Side-chain swaps in a nanobody designed against a DUF2711 family protein

The target was a DUF2711 family protein from Bacillaceae.

Target sequence, possibly a single domain of the protein: MKKQIKQKGESLMLDYIWLDDNSPILDQLPHNFTSAAILLHPFVQMPMGWGQNKRENEHIYPTDEEILKYGKPVSWDAIINKSKLSTYEELAVALKTSIAALRREYAREDLADKLKSSMESDLYYLDEDFPTVFLVNDLLNLLSSKGAKKLSYSDPILDKRGNIELKNLNALGVSELSLKEVMITDENMDFSFMNVYDSFITIIMAKGNDINNIVSSINLEAIVCSKNTYINWYSKA

Starting nanobody (VHH), numbered sequentially along the chain: QVQLQESGGGLVQAGGSLRLSCAASGSVTSNDIMGWYRQAPGKQREFVAISKSSNTRYAGSVKGRFTISRDNAKNTVYLQMNSLEPEDTAVYYCNVRIGSDTYWGQGTQVTVSA

All structures and effects on binding reported here were computed, and none was measured in an experiment.

1. Carrying I50L in CDR2, the binder was predicted to attach to the target more firmly than the starting design. The old isoleucine and the new leucine both lay against target W18 and I157, a hydrophobic surface suited to an aliphatic side chain. With the partners unchanged, the gain may have come from a better fit when the branch moved one carbon farther from the backbone. This variant became the reference, the design on which further swaps were made and against which they were judged.

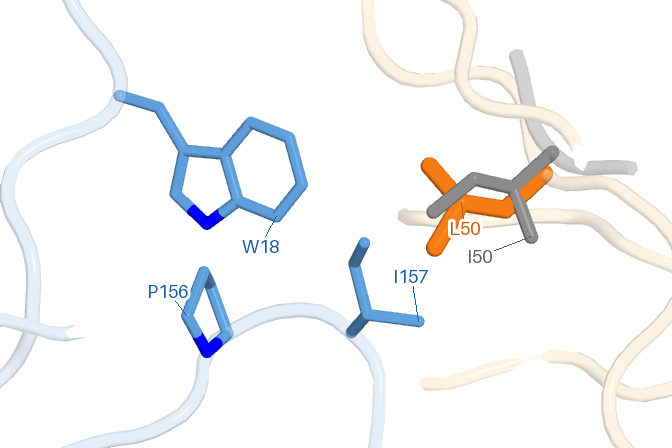
I50L beside target W18, P156 and I157, with the old side chain in gray, the new one in orange and target residues in blue. In every panel, a dashed line is a polar contact in that particular model; a bond that most other predictions lack is treated as absent in the text.

2. For the L50M variant, predicted affinity relative to the reference fell sharply. Methionine touched the same target residues, W18 and I157, so the contacts did not explain the loss. Its unbranched, flexible chain may have filled the space less well than compact leucine. L50 was retained.

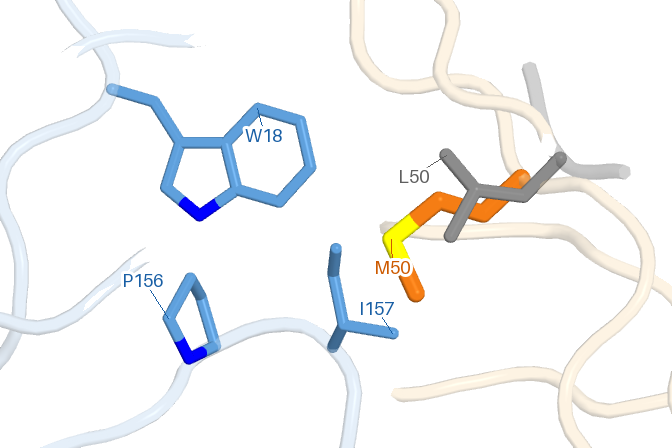
L50M with target W18, P156 and I157.

3. The R57L form of the binder, altered in CDR2, was predicted to grip the target far less tightly. Arginine had rested against target W18, I157, E181 and Y197 and formed a salt bridge with E181. The leucine variant could not be placed reliably on the target, probably because leucine offered neither the reach nor the positive charge of arginine. The swap was discarded.

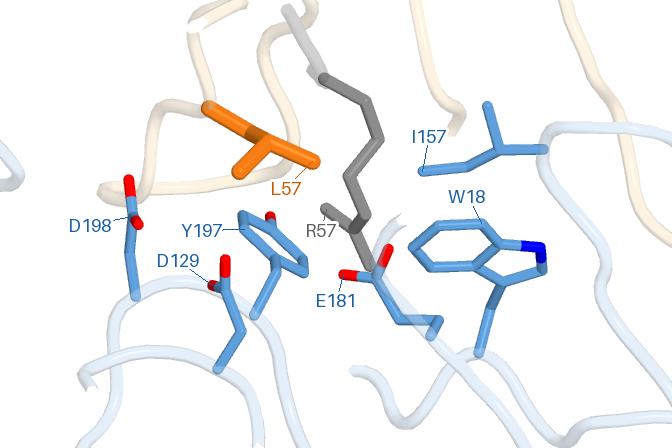
R57L among target W18, D129, I157, E181, Y197 and D198.

4. With D101S in CDR3, the binder was expected to attach about as firmly as the reference. Aspartate had only grazed target K3, and serine made no lasting contact with the target. The negative charge at this peripheral position apparently contributed little, despite the nearby lysine. The reference kept D101.

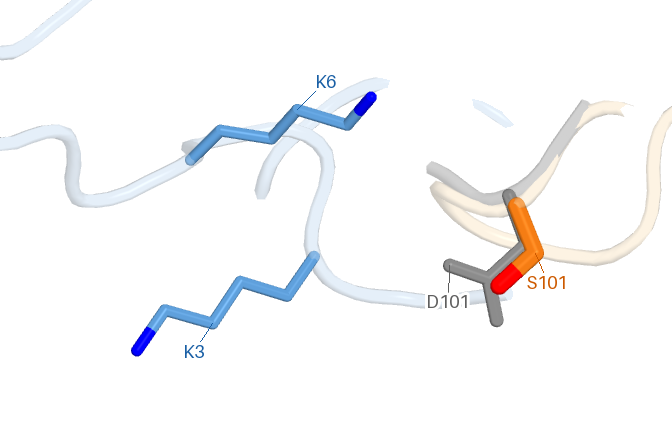
D101S near target K3 and K6.

5. For the S100H variant, also in CDR3, computed affinity rose markedly. Serine had merely brushed target K3 and K6, whereas histidine hydrogen-bonded to target D15 and D159 and lay against the strand residues D159 and R161. Elsewhere in the binder, framework Y37 gained contact with target L158, while R97 lost a salt bridge with target D159. The imidazole ring, which combines hydrogen-bonding nitrogens with a flat packing face, seemed to engage a polar patch that serine was too short to use. S100H joined I50L in the reference.

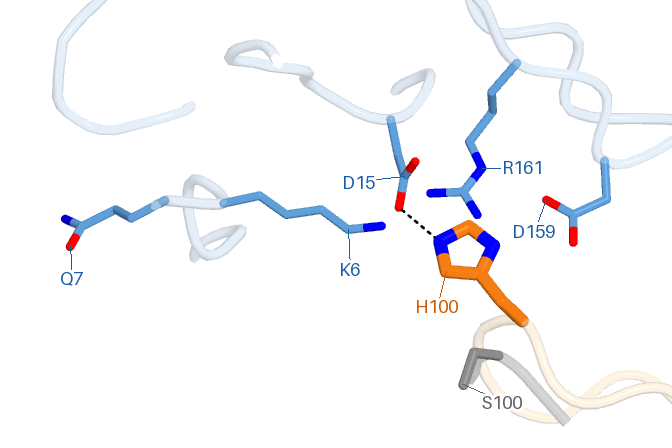
S100H with target K6, Q7, D15, D159 and R161.

6. The K52R form, changed in CDR2, gripped the target less tightly in the prediction. Lysine and arginine both leaned on target W18. Binder R97 regained its salt bridge with target D159, but binder Y37 lost its contact with target L158. Since the charge at position 52 was conserved, the bulkier guanidinium group may have disturbed the fit around W18. K52 stayed.

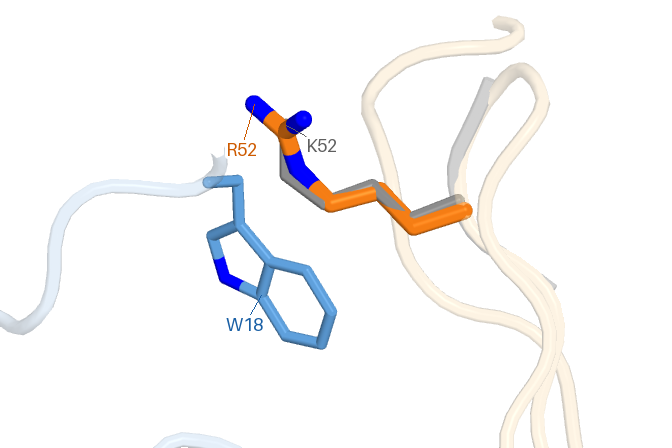
K52R next to target W18.

7. Carrying Y58D in CDR2, the binder was predicted to attach much less firmly. Y58 had hydrogen-bonded to target Y197 through its own backbone, and the aspartate variant yielded no trustworthy binding geometry. Aspartate has the same backbone groups, so the loss suggested that the tyrosine side chain mattered indirectly, perhaps by holding this stretch of the binder in position. The swap was not kept.

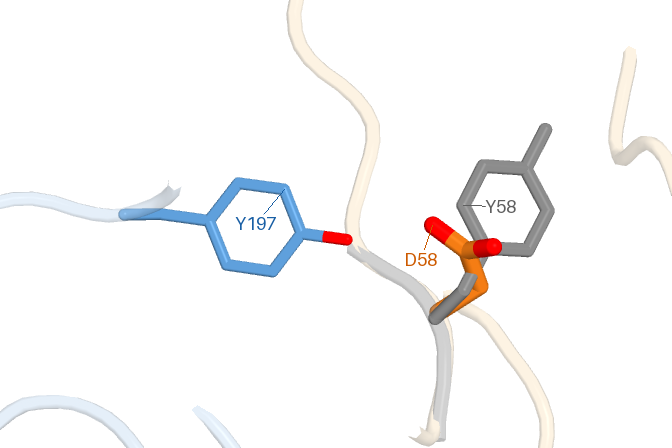
Y58D near target Y197, with the variant superimposed on the earlier design's pose.

8. For the I33M variant, in CDR1, predicted affinity dropped steeply. Isoleucine had sat against target W18, but methionine found no consistent partner on the target. The binder also changed position, and its Y37 lost contact with target L158. A short, branched side chain probably gave the tryptophan firmer support than a flexible one could. I33 was retained.

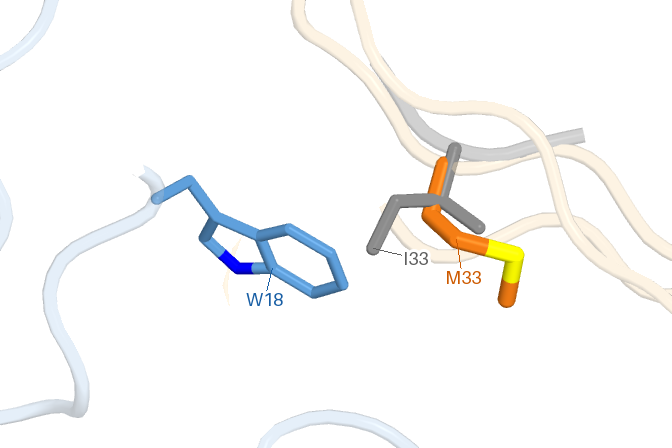
I33M beside target W18.

9. The N55Q form, another CDR2 variant, was predicted to grip the target more tightly. Asparagine had lain against target W18, while glutamine instead hydrogen-bonded to the backbone of target L19. The extra methylene presumably brought the amide within reach of the main chain of this loop, which offers polar partners even at a hydrophobic residue. The reference now carried I50L/N55Q/S100H.

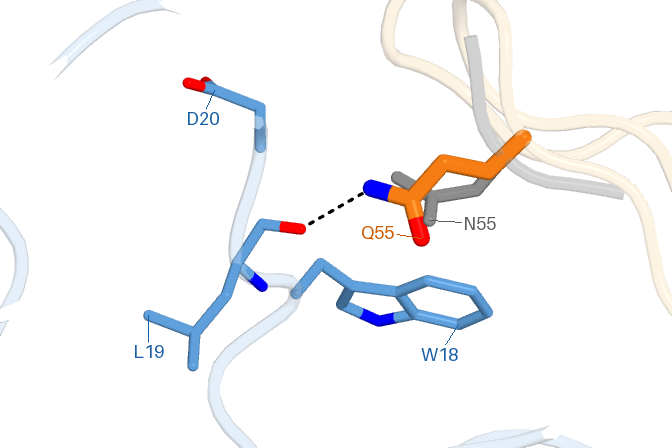
N55Q with target W18, L19 and D20.

10. Carrying R57L, this time on the updated reference, the binder was again expected to attach far less firmly. Arginine had still bridged to target E181 and touched W18, I157 and Y197, and leucine again left the complex without a dependable structure. The gains at binder positions 55 and 100 apparently could not compensate for its removal. R57 remained.

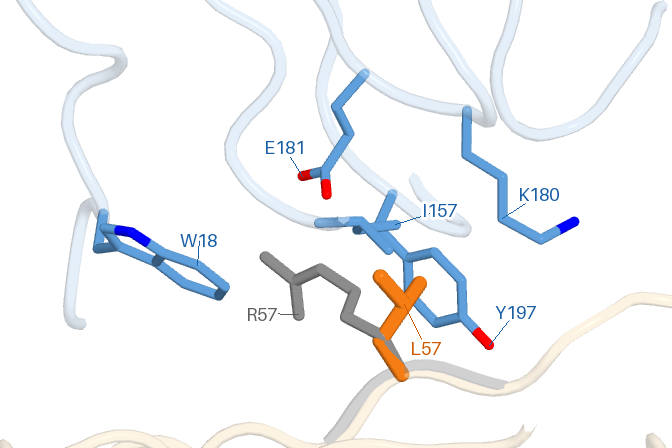
R57L near target W18, I157, K180, E181 and Y197, with the variant superimposed on the earlier design's pose.

11. For the Y58E variant, computed affinity fell a long way below that of the reference. The backbone hydrogen bond to target Y197 disappeared, and glutamate held no stable target contact. The binder moved, losing the salt bridge from its framework K63 to target E128 and the hydrogen bond from its R97 to the backbone of target I157. A longer acidic side chain was thus no remedy for the failure of aspartate, and the swap was dropped.

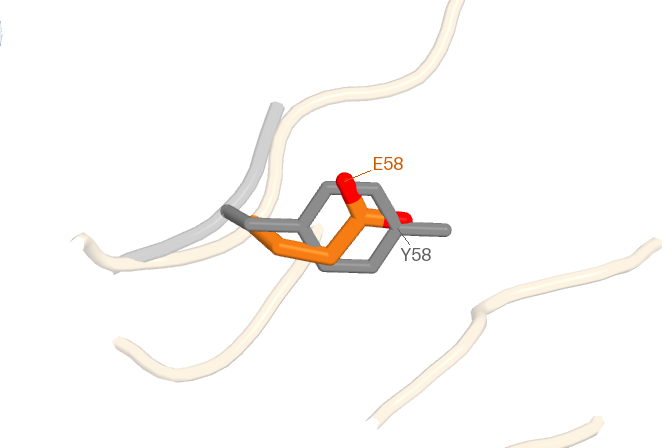
Y58E, with the old binder superimposed on the new pose and no target residue close enough to be drawn.

12. The Y58F form was predicted to grip the target about as tightly as the reference. Phenylalanine preserved the backbone hydrogen bond to target Y197. The tyrosine hydroxyl therefore appeared dispensable, and the ring was probably what the acidic variants had lacked. As the swap brought no clear gain, the reference kept Y58.

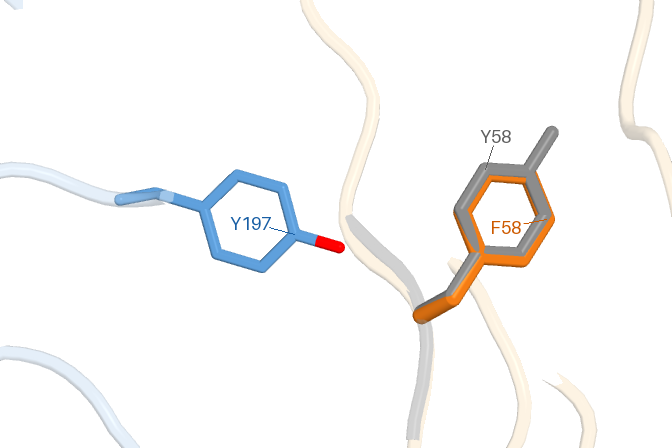
Y58F next to target Y197.

13. With R97Y in CDR3, the binder was predicted to attach much less firmly. Arginine had hydrogen-bonded to the backbone of target P156 and I157 and rested against D159, whereas the placement of the tyrosine variant was uncertain. A guanidinium group can donate hydrogen bonds to neighbouring main-chain carbonyls and also suits an acidic environment, a combination that a rigid, neutral phenol was unlikely to reproduce. R97 was kept.

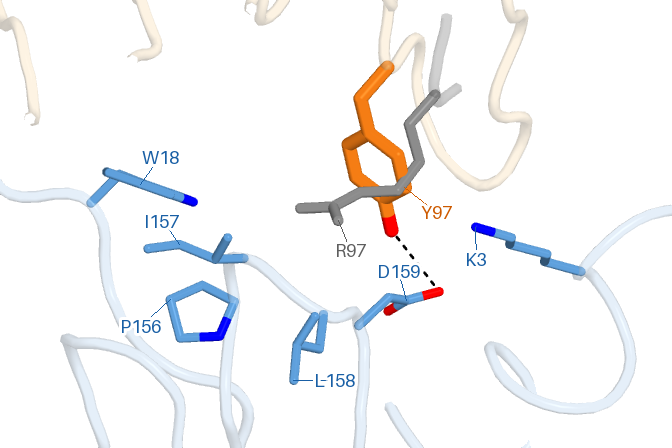
R97Y among target K3, W18, P156, I157, L158 and D159.

14. For the Y58K variant, predicted affinity fell heavily. Lysine maintained the backbone hydrogen bond to target Y197, yet the binder shifted: its Y37 left target L158, and its H100 lost the hydrogen bonds to target D15 and D159. Because either charge was unfavourable at position 58 while phenylalanine was tolerated, the likeliest requirement was an uncharged ring that helped orient the binder. The reference was unchanged.

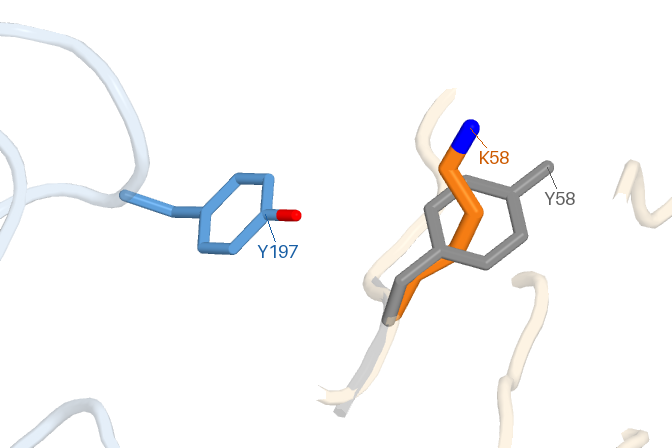
Y58K next to target Y197.

15. The R57F form gripped the target far less tightly in the calculation. In place of arginine's contacts with target W18, I157, E181 and Y197, there was no reliably modelled interface. An aromatic ring might have suited the tryptophan and tyrosine, but like leucine it could not form a salt bridge with E181. Hydrophobic bulk alone thus seemed insufficient, and R57 stayed.

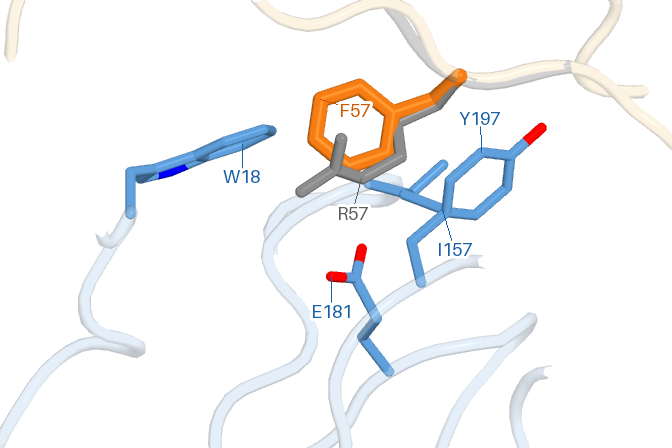
R57F near target W18, I157, E181 and Y197, with the variant superimposed on the earlier design's pose.

16. Carrying Q55W, the binder was expected to attach far less firmly. Glutamine had hydrogen-bonded to the backbone of target L19, and no convincing arrangement of the complex emerged with tryptophan. The large, rigid indole may have crowded a loop that accommodated both asparagine and glutamine, besides removing the amide. Q55 was retained.

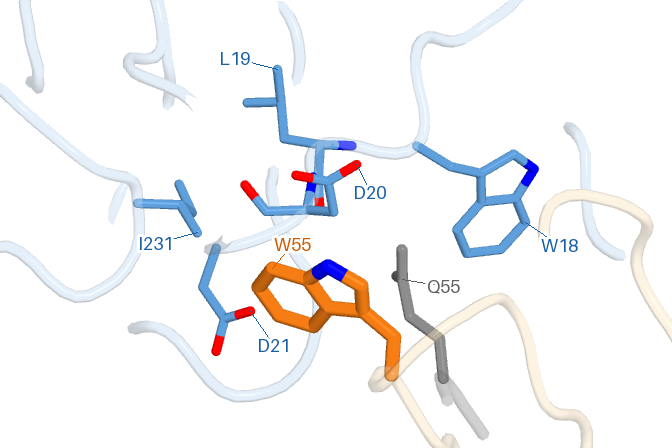
Q55W with target W18, L19, D20, D21 and I231.

17. For the I33R variant, computed affinity fell substantially. Arginine kept isoleucine's contact with target W18 and added a hydrogen bond to the backbone of target P156 and a salt bridge with D159. However, the binder was displaced. Its R97 gained a salt bridge with D159 but lost the hydrogen bonds to the backbone of P156 and I157, and its Y37 parted from target L158. The new arginine seemed to compete with R97 for the same loop, and, like methionine, it may have been too long and flexible for this position. The swap was rejected.

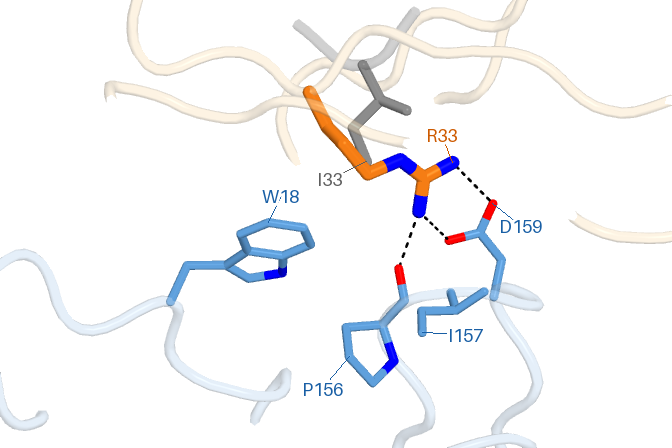
I33R with target W18, P156, I157 and D159.

The best design overall was I50L/N55Q/S100H, which had a confidently modelled interface and was predicted to bind far more strongly than the starting nanobody.

Final sequence: QVQLQESGGGLVQAGGSLRLSCAASGSVTSNDIMGWYRQAPGKQREFVALSKSSQTRYAGSVKGRFTISRDNAKNTVYLQMNSLEPEDTAVYYCNVRIGHDTYWGQGTQVTVSA

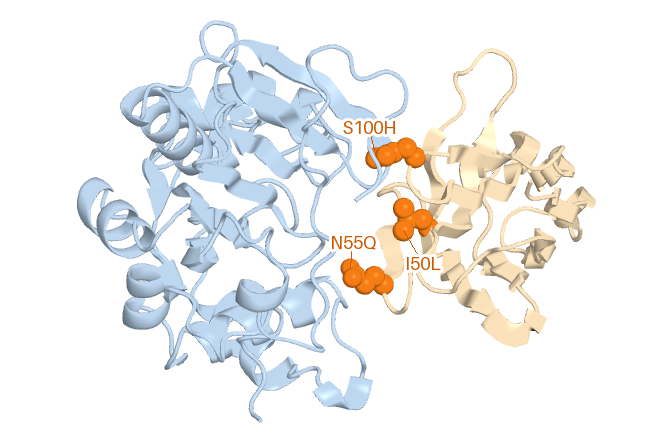
The whole final complex, with the target in pale blue, the binder in pale orange and the side chains that differ from the start as orange spheres.

Against this target, the predictions favoured compact hydrophobic packing around target W18 and I157, bordered by well-placed polar groups. On the binder, that meant isoleucine at position 33, leucine at 50 and lysine rather than arginine at 52. Arginine was preferred at 57, where it paired with target E181, and at 97, where it held the backbone of target P156 and I157. Glutamine at 55 reached the backbone of target L19, and histidine at 100, the largest single gain, engaged target D15, D159 and R161. Position 58 appeared to need an aromatic ring, with or without the hydroxyl, while 101 accepted either aspartate or serine. The binder's framework also contributed, although it was never varied: Y37 met target I157 and L158, F47 met I157 and L179, and K63 paired with E128 and D198.

The predictions disfavoured long, flexible side chains at binder positions 33 and 50, hydrophobic or aromatic replacements for R57, tyrosine at 97, a charge of either sign at 58 and a bulky ring at 55. They also weighed against swaps that displaced the binder, even when the new side chain made attractive contacts of its own.